# Designing a minibinder for a Serratia HEAT repeat protein

The target is a HEAT repeat domain-containing protein from Serratia fonticola.

Target sequence: MKKKQQDMVLSLMRGDITKEEFSDNFDQEKKSLNVYDIILKSANEHDSDSLELSMYIGFSFGFNEREKIINLFNKLLTENWHHQHEDIAKLLQKYKDPSSAAPLYKATGLYFKYLDLDDEYNAFYVKCIWALGDIRNKEAVNYLTILSNSDIGYIKENAKYQLMRIEEERN

Starting binder: MSRKERLAALLTEGMSEEARQRILAVFERYGPLLTPRQLIRKLADEARAQGPNAAFAFRFAMHRHPDDLLAEVRAE

Predicted structure:
Amino acid sequence: MKKKQQDMVLSLMRGDITKEEFSDNFDQEKKSLNVYDIILKSANEHDSDSLELSMYIGFSFGFNEREKIINLFNKLLTENWHHQHEDIAKLLQKYKDPSSAAPLYKATGLYFKYLDLDDEYNAFYVKCIWALGDIRNKEAVNYLTILSNSDIGYIKENAKYQLMRIEEERN
Amino acid sequence: MSRKERLAALLTEGMSEEARQRILAVFERYGPLLTPRQLIRKLADEARAQGPNAAFAFRFAMHRHPDDLLAEVRAE
Repeated sequence: MKKKQQDMVLSLMRGDITKEEFSDNFDQEKKSLNVYDIILKSANEHDSDSLELSMYIGFSFGFNEREKIINLFNKLLTENWHHQHEDIAKLLQKYKDPSSAAPLYKATGLYFKYLDLDDEYNAFYVKCIWALGDIRNKEAVNYLTILSNSDIGYIKENAKYQLMRIEEERN
Repeated sequence: MSRKERLAALLTEGMSEEARQRILAVFERYGPLLTPRQLIRKLADEARAQGPNAAFAFRFAMHRHPDDLLAEVRAE
């Protein structure tokens, strides 16, 4: 994302321009926003600031290309160059796609230094566990079973809760 | 530009003027009373109370300036 484009997103956040003004002017070559393409470009550049601003565009205008964006978010969830892990986990929880079970599980074992400042009460890791609970396919249940035996108390208790919730909803 | 004005600019660059003034007021009131981590939490809660745009702007500022934020909070 170019500096001018970043400034335009900040203007939208401040309320200095409307959503219509933003969508008309963000990409001079295209008159409509393609949110997936904007996020993909930021991710391919490995530009943390551009990715965060492109996620803001997504939350403001919606996320298109559902299958493609799930695949991109699955990849990004375990990468350490950006700061979007909690927002991605929240979206993957909403989408409930079975392909997300493996990266969500892998993410529960990863350390992201910036979360030491951002992530009160381990919100990212808890979201990953709850997303596994919402996906609830065979693979997700197997991952939750492993996590229910974790030495880390909040991981163990949240995984046990998800397994109980899944069982209750099956009858 | 005063130290306070620099901190306000750093933490609020994507906020409306109303949201910025509310964050600044919380910073002035609680800055001397709280640890840096407690203050960051208090400011984040206030940004979220202002609305989703202020919450995004606050997180973006934190992600861009973590060392600068900690240095300014420590320097009082």

Every structure and effect described here is a prediction, with no binding measurements behind it.

## 1. Methionine 15 to leucine

Binder Met15 sits in a loop and only grazes target Arg14. Changing it to leucine is predicted to be tolerated. Leu15 has no lasting target contact, suggesting that this position contributes little. The starting binder remains the best design so far.

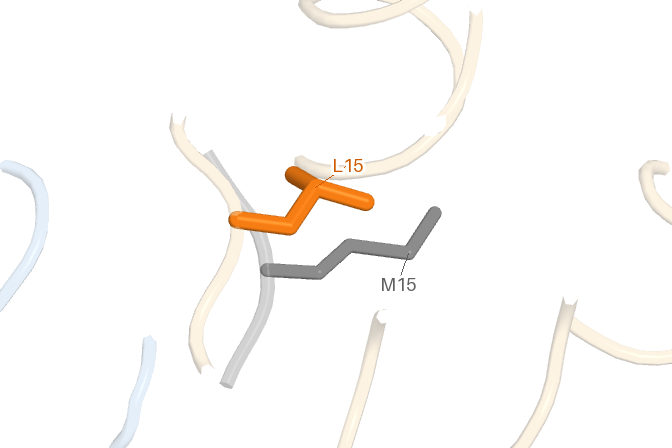
Methionine 15 to leucine, overlaid on the new pose, with the old side chain gray and the new one orange; target residues, blue in these close-ups, are too distant to appear. Throughout, dashed lines are the polar contacts of just the one model drawn; the text follows the consensus of the predictions, so the two can differ.

## 2. Histidine 63 to tyrosine

Binder His63, in helix 4, hydrogen-bonds to target Glu52 and Asp118 and packs against Glu52, His83 and Tyr114. Tyrosine here is predicted to be severely damaging. It contacts target His83, Tyr114 and Leu117 but bonds to neither acid, probably because the larger ring cannot reproduce histidine's geometry.

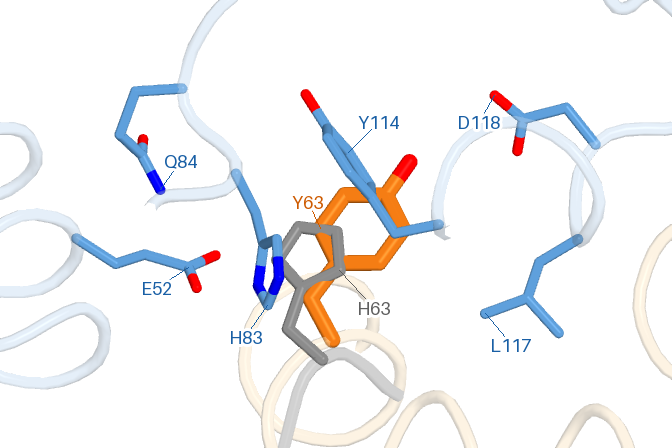
Histidine 63 to tyrosine, with target Glu52, His83, Tyr114 and Asp118.

## 3. Leucine 70 to glutamine

Binder Leu70, further along helix 4, rests against target Leu117. The mutation to glutamine is predicted to be tolerated, though it is not kept. Gln70 makes no stable target contact, so the leucine's packing seems dispensable.

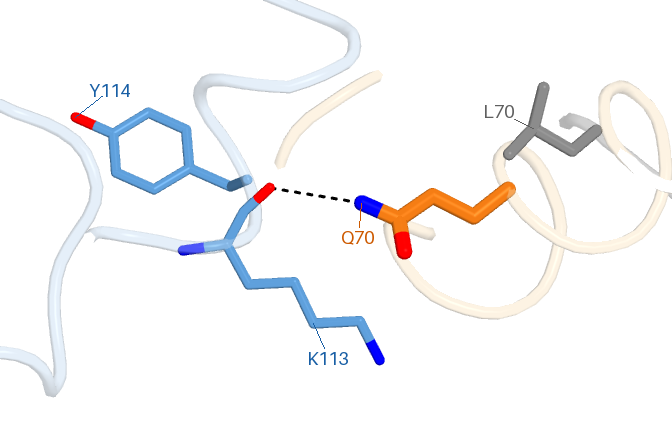
Leucine 70 to glutamine, overlaid on the new pose, near target Lys113 and Tyr114.

## 4. Arginine 41 to histidine, asparagine 53 to leucine

In binder helix 3, Arg41 forms a salt bridge with target Glu120 and also touches Tyr121. In helix 4, Asn53 hydrogen-bonds to target Tyr56 and the Met13 backbone. Together the mutations are predicted to be highly damaging, and no reliable pose emerges. Losing polar interactions at both sites may be responsible, but their effects cannot be separated.

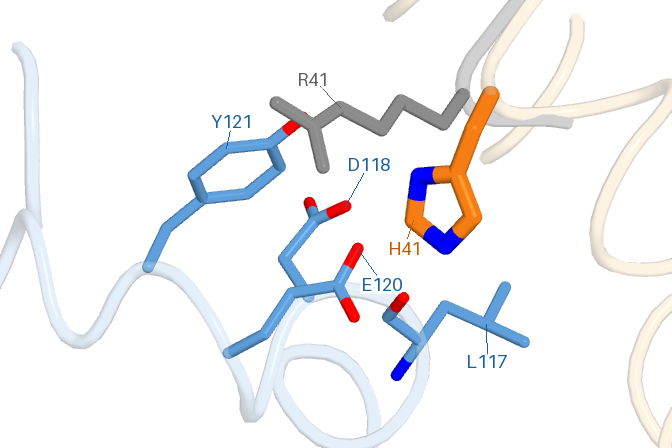
Arginine 41 to histidine, with target Asp118, Glu120 and Tyr121.

## 5. Proline 66 to isoleucine

Binder Pro66, in helix 4, just brushes target Leu117. Isoleucine is predicted to be advantageous, and this variant becomes the best design so far. Ile66 packs against target Tyr114 and Leu117, while binder Leu70 shifts from Leu117 to Lys113. The larger hydrophobic side chain probably covers this patch better, and removing proline may also steady the helix.

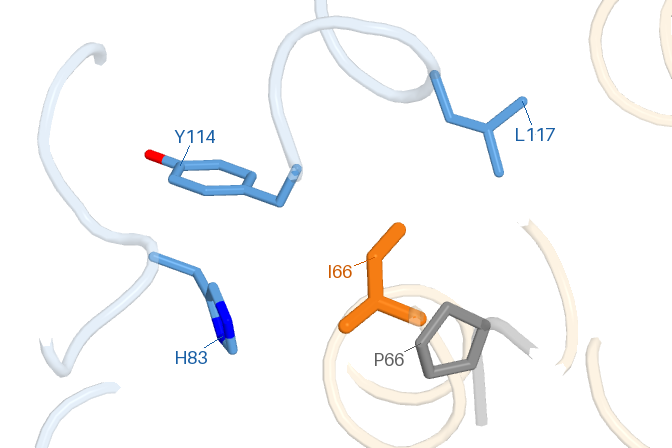
Proline 66 to isoleucine, with target His83, Tyr114 and Leu117.

## 6. Phenylalanine 60 to arginine, leucine 69 to valine

Both binder residues lie in helix 4. Phe60 packs among target Leu10, Asp49, Glu52 and Leu53, and Leu69 touches target Leu117. The pair is predicted to be tolerated, and is not carried forward. Val69 still reaches Leu117, but Arg60 touches only Asp49. The pose shifts, bringing binder Pro52 and Asn53 against target Arg14. Arginine's charge may suit the acidic surroundings, although no salt bridge appears for it.

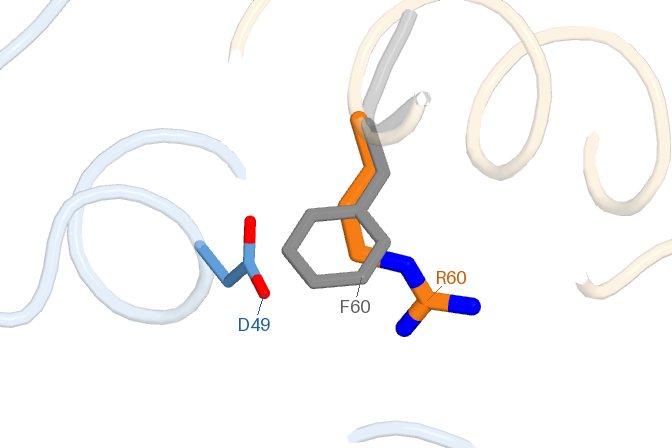
Phenylalanine 60 to arginine, overlaid on the new pose, beside target Asp49.

## 7. Serine 16 to asparagine, histidine 63 to valine

Binder loop residue Ser16 lightly touches target Arg14, while His63 links target Glu52 and Asp118. This variant is predicted to be strongly damaging. Asn16 remains peripheral, and Val63 contacts only target His83. Valine's inability to bond to the acids is the likelier cause, though it is not tested alone.

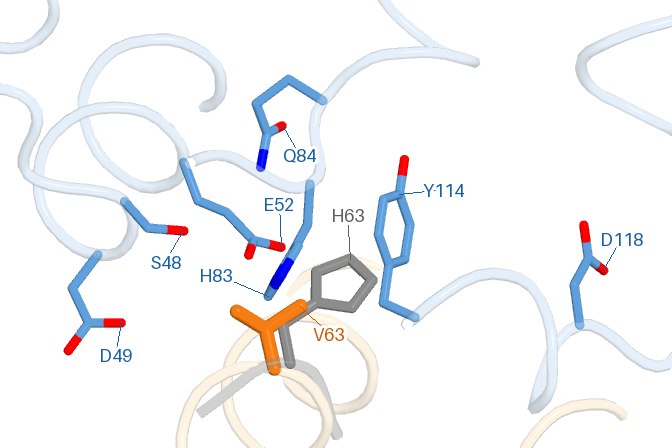
Histidine 63 to valine, with target Glu52, His83, Tyr114 and Asp118.

## 8. Arginine 59 to glutamate, valine 73 to leucine

In binder helix 4, Arg59 forms a salt bridge with target Asp87, and Val73 skims target Leu117. The combination is predicted to be very damaging, leaving the binder's placement uncertain. Glutamate would plausibly be repelled by Asp87, but Leu73 may also contribute.

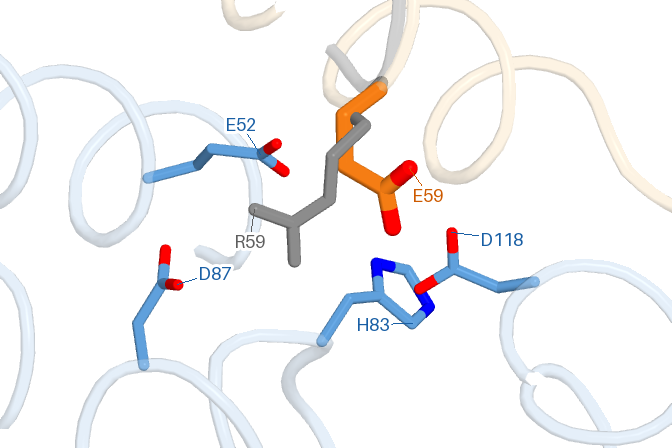
Arginine 59 to glutamate, overlaid on the earlier design's pose, with target Glu52, Asp87 and Asp118.

## 9. Asparagine 53 to tryptophan, methionine 62 to glutamine

Binder Asn53 hydrogen-bonds to target Tyr56, and Met62, also in helix 4, packs against target Leu117 and Asp118. Making both mutations is predicted to be damaging. Trp53 lies against target Met13 and Arg14 instead, Gln62 hardly reaches its former partners, and binder Phe56 loses target Phe59. Added bulk at 53 or reduced packing at 62 could each be responsible.

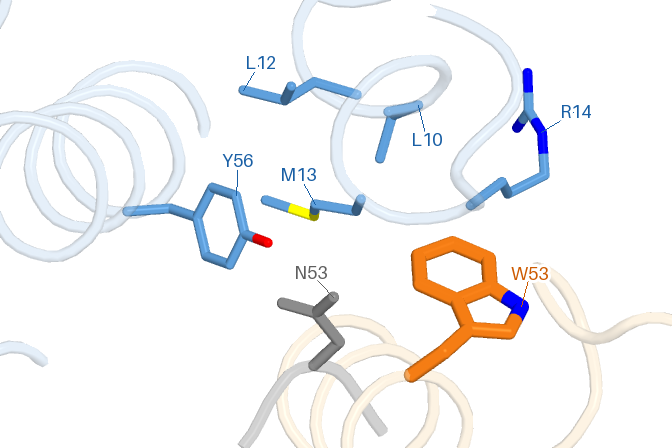
Asparagine 53 to tryptophan, with target Met13, Arg14 and Tyr56.

## 10. Histidine 63 to leucine, isoleucine 66 to arginine

Binder His63 bonds to target Glu52 and Asp118, and Ile66 covers target Tyr114 and Leu117. Replacing both is predicted to be severely damaging, with no dependable pose. Putting a nonpolar group beside the acids and a charge on the hydrophobic patch may mismatch both sites.

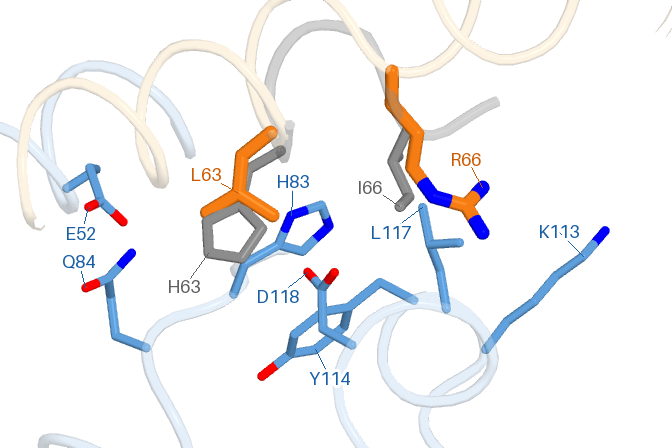
Histidine 63 to leucine and isoleucine 66 to arginine, with target Glu52, Tyr114, Leu117 and Asp118.

## 11. Histidine 63 to arginine

Besides bonding to the two target acids, binder His63 packs against target His83 and Tyr114. Arginine is predicted to be damaging, though less so than tyrosine. It forms salt bridges with both Glu52 and Asp118 but loses Tyr114, and binder Phe60 loses its backbone hydrogen bond to Glu52. Complementary charge apparently cannot fully replace the compact ring's fit.

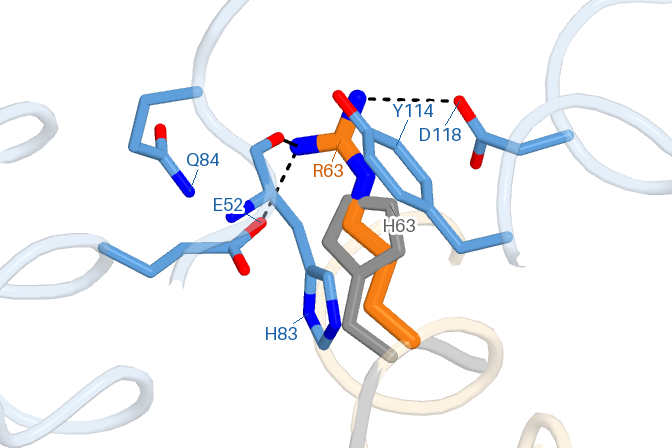
Histidine 63 to arginine, with target Glu52, His83, Tyr114 and Asp118.

## 12. Phenylalanine 60 to methionine

The ring of binder Phe60 sits among target Leu10, Asp49, Glu52 and Leu53. On its own, methionine is predicted to be highly damaging. The pose shifts and Met60 touches only Asp49. Lost packing may matter, yet the tolerated Arg60 variant shows the same changes, so contacts do not explain the difference.

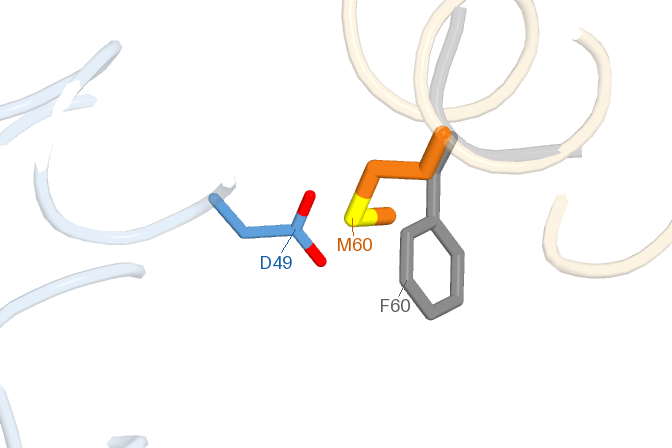
Phenylalanine 60 to methionine, overlaid on the new pose, beside target Asp49.

## 13. Glycine 14 to alanine, leucine 70 to phenylalanine

Binder Gly14, in a loop, grazes target Met13 and Arg14, while Leu70 packs against target Lys113. This pair is predicted to be advantageous and joins Ile66 in the best design so far. Ala14 stays marginal, whereas Phe70 spreads over target Lys113, Tyr114, Asp116 and Leu117. The broad ring probably supplies the gain, but a contribution from alanine cannot be excluded.

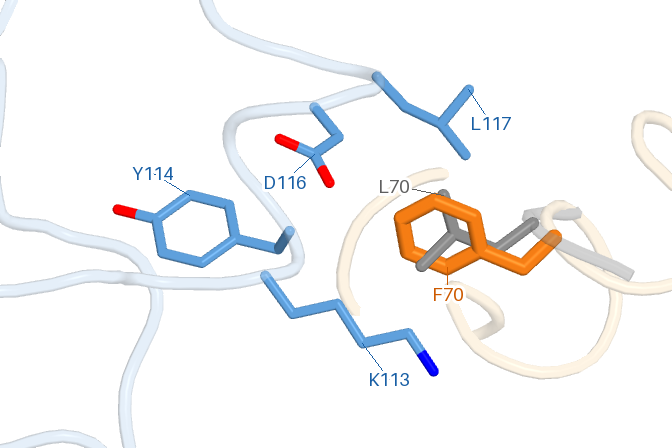
Leucine 70 to phenylalanine, with target Lys113, Tyr114, Asp116 and Leu117.

## 14. Phenylalanine 70 to tryptophan

Binder Phe70 covers target Lys113, Tyr114, Asp116 and Leu117. Enlarging the ring is predicted to be tolerated, and phenylalanine stays. Trp70 retains these partners except Tyr114, suggesting that the site has room for extra bulk but does not reward it.

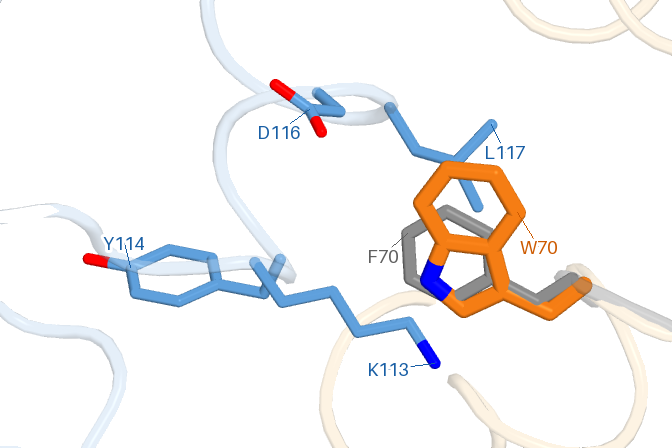
Phenylalanine 70 to tryptophan, with target Lys113, Tyr114, Asp116 and Leu117.

## 15. Histidine 63 to asparagine

Binder His63 spans target Glu52 and Asp118 and leans on His83 and Tyr114. Asparagine in its place is predicted to be strongly damaging. It keeps Glu52 and His83 but loses Asp118 and Tyr114. A polar group alone seems insufficient when it cannot reach both acids.

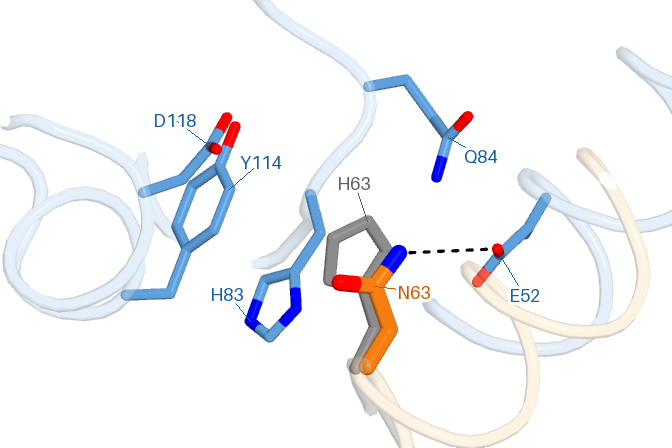
Histidine 63 to asparagine, with target Glu52, His83, Tyr114 and Asp118.

## 16. Arginine 37 to histidine, phenylalanine 60 to leucine

Binder Arg37, in helix 3, hydrogen-bonds to the backbone of target Asp116, and Phe60 occupies the site by target Leu10 and Leu53. The double mutation is predicted to be very damaging. His37 scarcely reaches Asp116, while Leu60 contacts target Met13, Glu52 and Leu53 but loses Leu10 and Asp49. Either loss could account for the result.

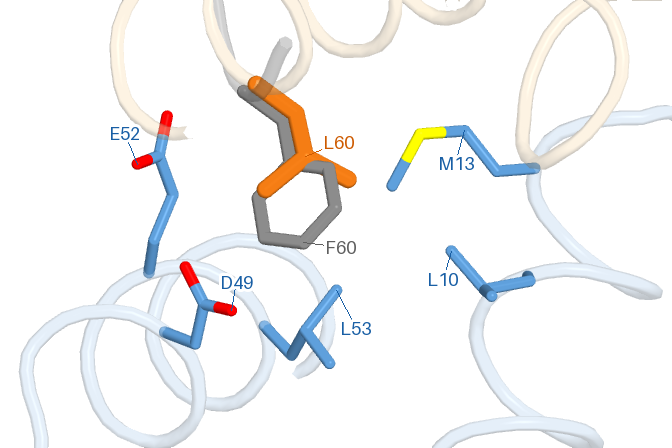
Phenylalanine 60 to leucine, with target Leu10, Met13, Asp49, Glu52 and Leu53.

## 17. Asparagine 53 to glutamate, phenylalanine 56 to isoleucine

Binder Asn53 bonds to target Tyr56, and Phe56, a helical turn away, packs against target Met13, Tyr56 and Phe59. These mutations are jointly predicted to be severely damaging, and the binder cannot be placed reliably. Lost aromatic packing and a new charge near hydrophobic residues are both plausible causes.

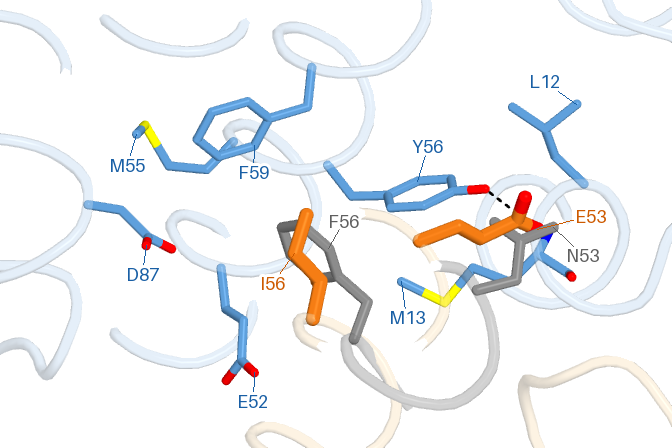
Asparagine 53 to glutamate and phenylalanine 56 to isoleucine, with target Met13, Tyr56 and Phe59.

## 18. Arginine 37 to histidine, arginine 41 to tyrosine

From binder helix 3, Arg37 bonds to the target Asp116 backbone and Arg41 pairs with target Glu120. Exchanging both is predicted to be damaging. His37 packs against target Leu117, and Tyr41 makes only glancing contact with Glu120. This acidic stretch probably prefers long, positive side chains.

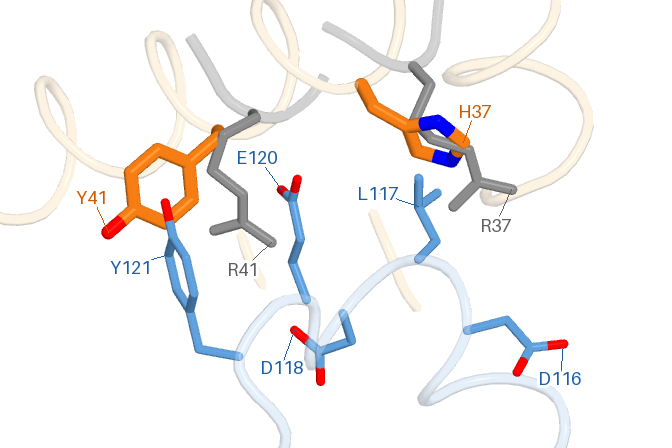
Arginine 37 to histidine and arginine 41 to tyrosine, with target Asp116, Leu117 and Glu120.

## What this target wants from a binder

The best design overall is variant 13, which carries Ala14, Ile66 and Phe70. It is predicted to improve on the starting binder, and its interface is modelled with confidence.

Final binder: MSRKERLAALLTEAMSEEARQRILAVFERYGPLLTPRQLIRKLADEARAQGPNAAFAFRFAMHRHIDDLFAEVRAE

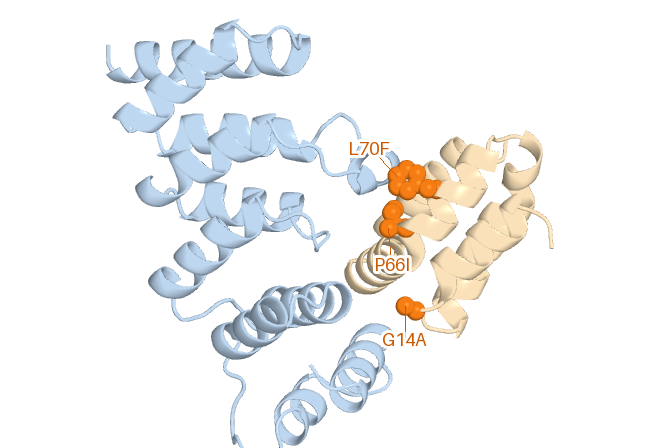
The final complex, with the target pale blue, the binder pale orange and the side chains that differ from the start as orange spheres.

Binder helix 4 carries most of the interface. The predictions most clearly favor histidine at 63, where it bonds to target Glu52 and Asp118 while packing against His83 and Tyr114. They also favor hydrophobic cover for target Tyr114 and Leu117, with isoleucine at binder position 66 and, less certainly, an aromatic ring at 70. Phenylalanine is the best-supported choice at 60, against target Leu10 and Leu53, although one arginine variant is tolerated in a shifted pose.

Paired mutations give weaker evidence for keeping binder Asn53 and Phe56 beside target Tyr56, and Met62 beside target Asp118. They likewise support binder arginines at 37, 41 and 59, facing the target's Asp116 backbone, Glu120 and Asp87 respectively. The predictions argue against replacing binder His63, putting methionine at 60 or giving up these arginines, especially for a negative charge facing the target's acids.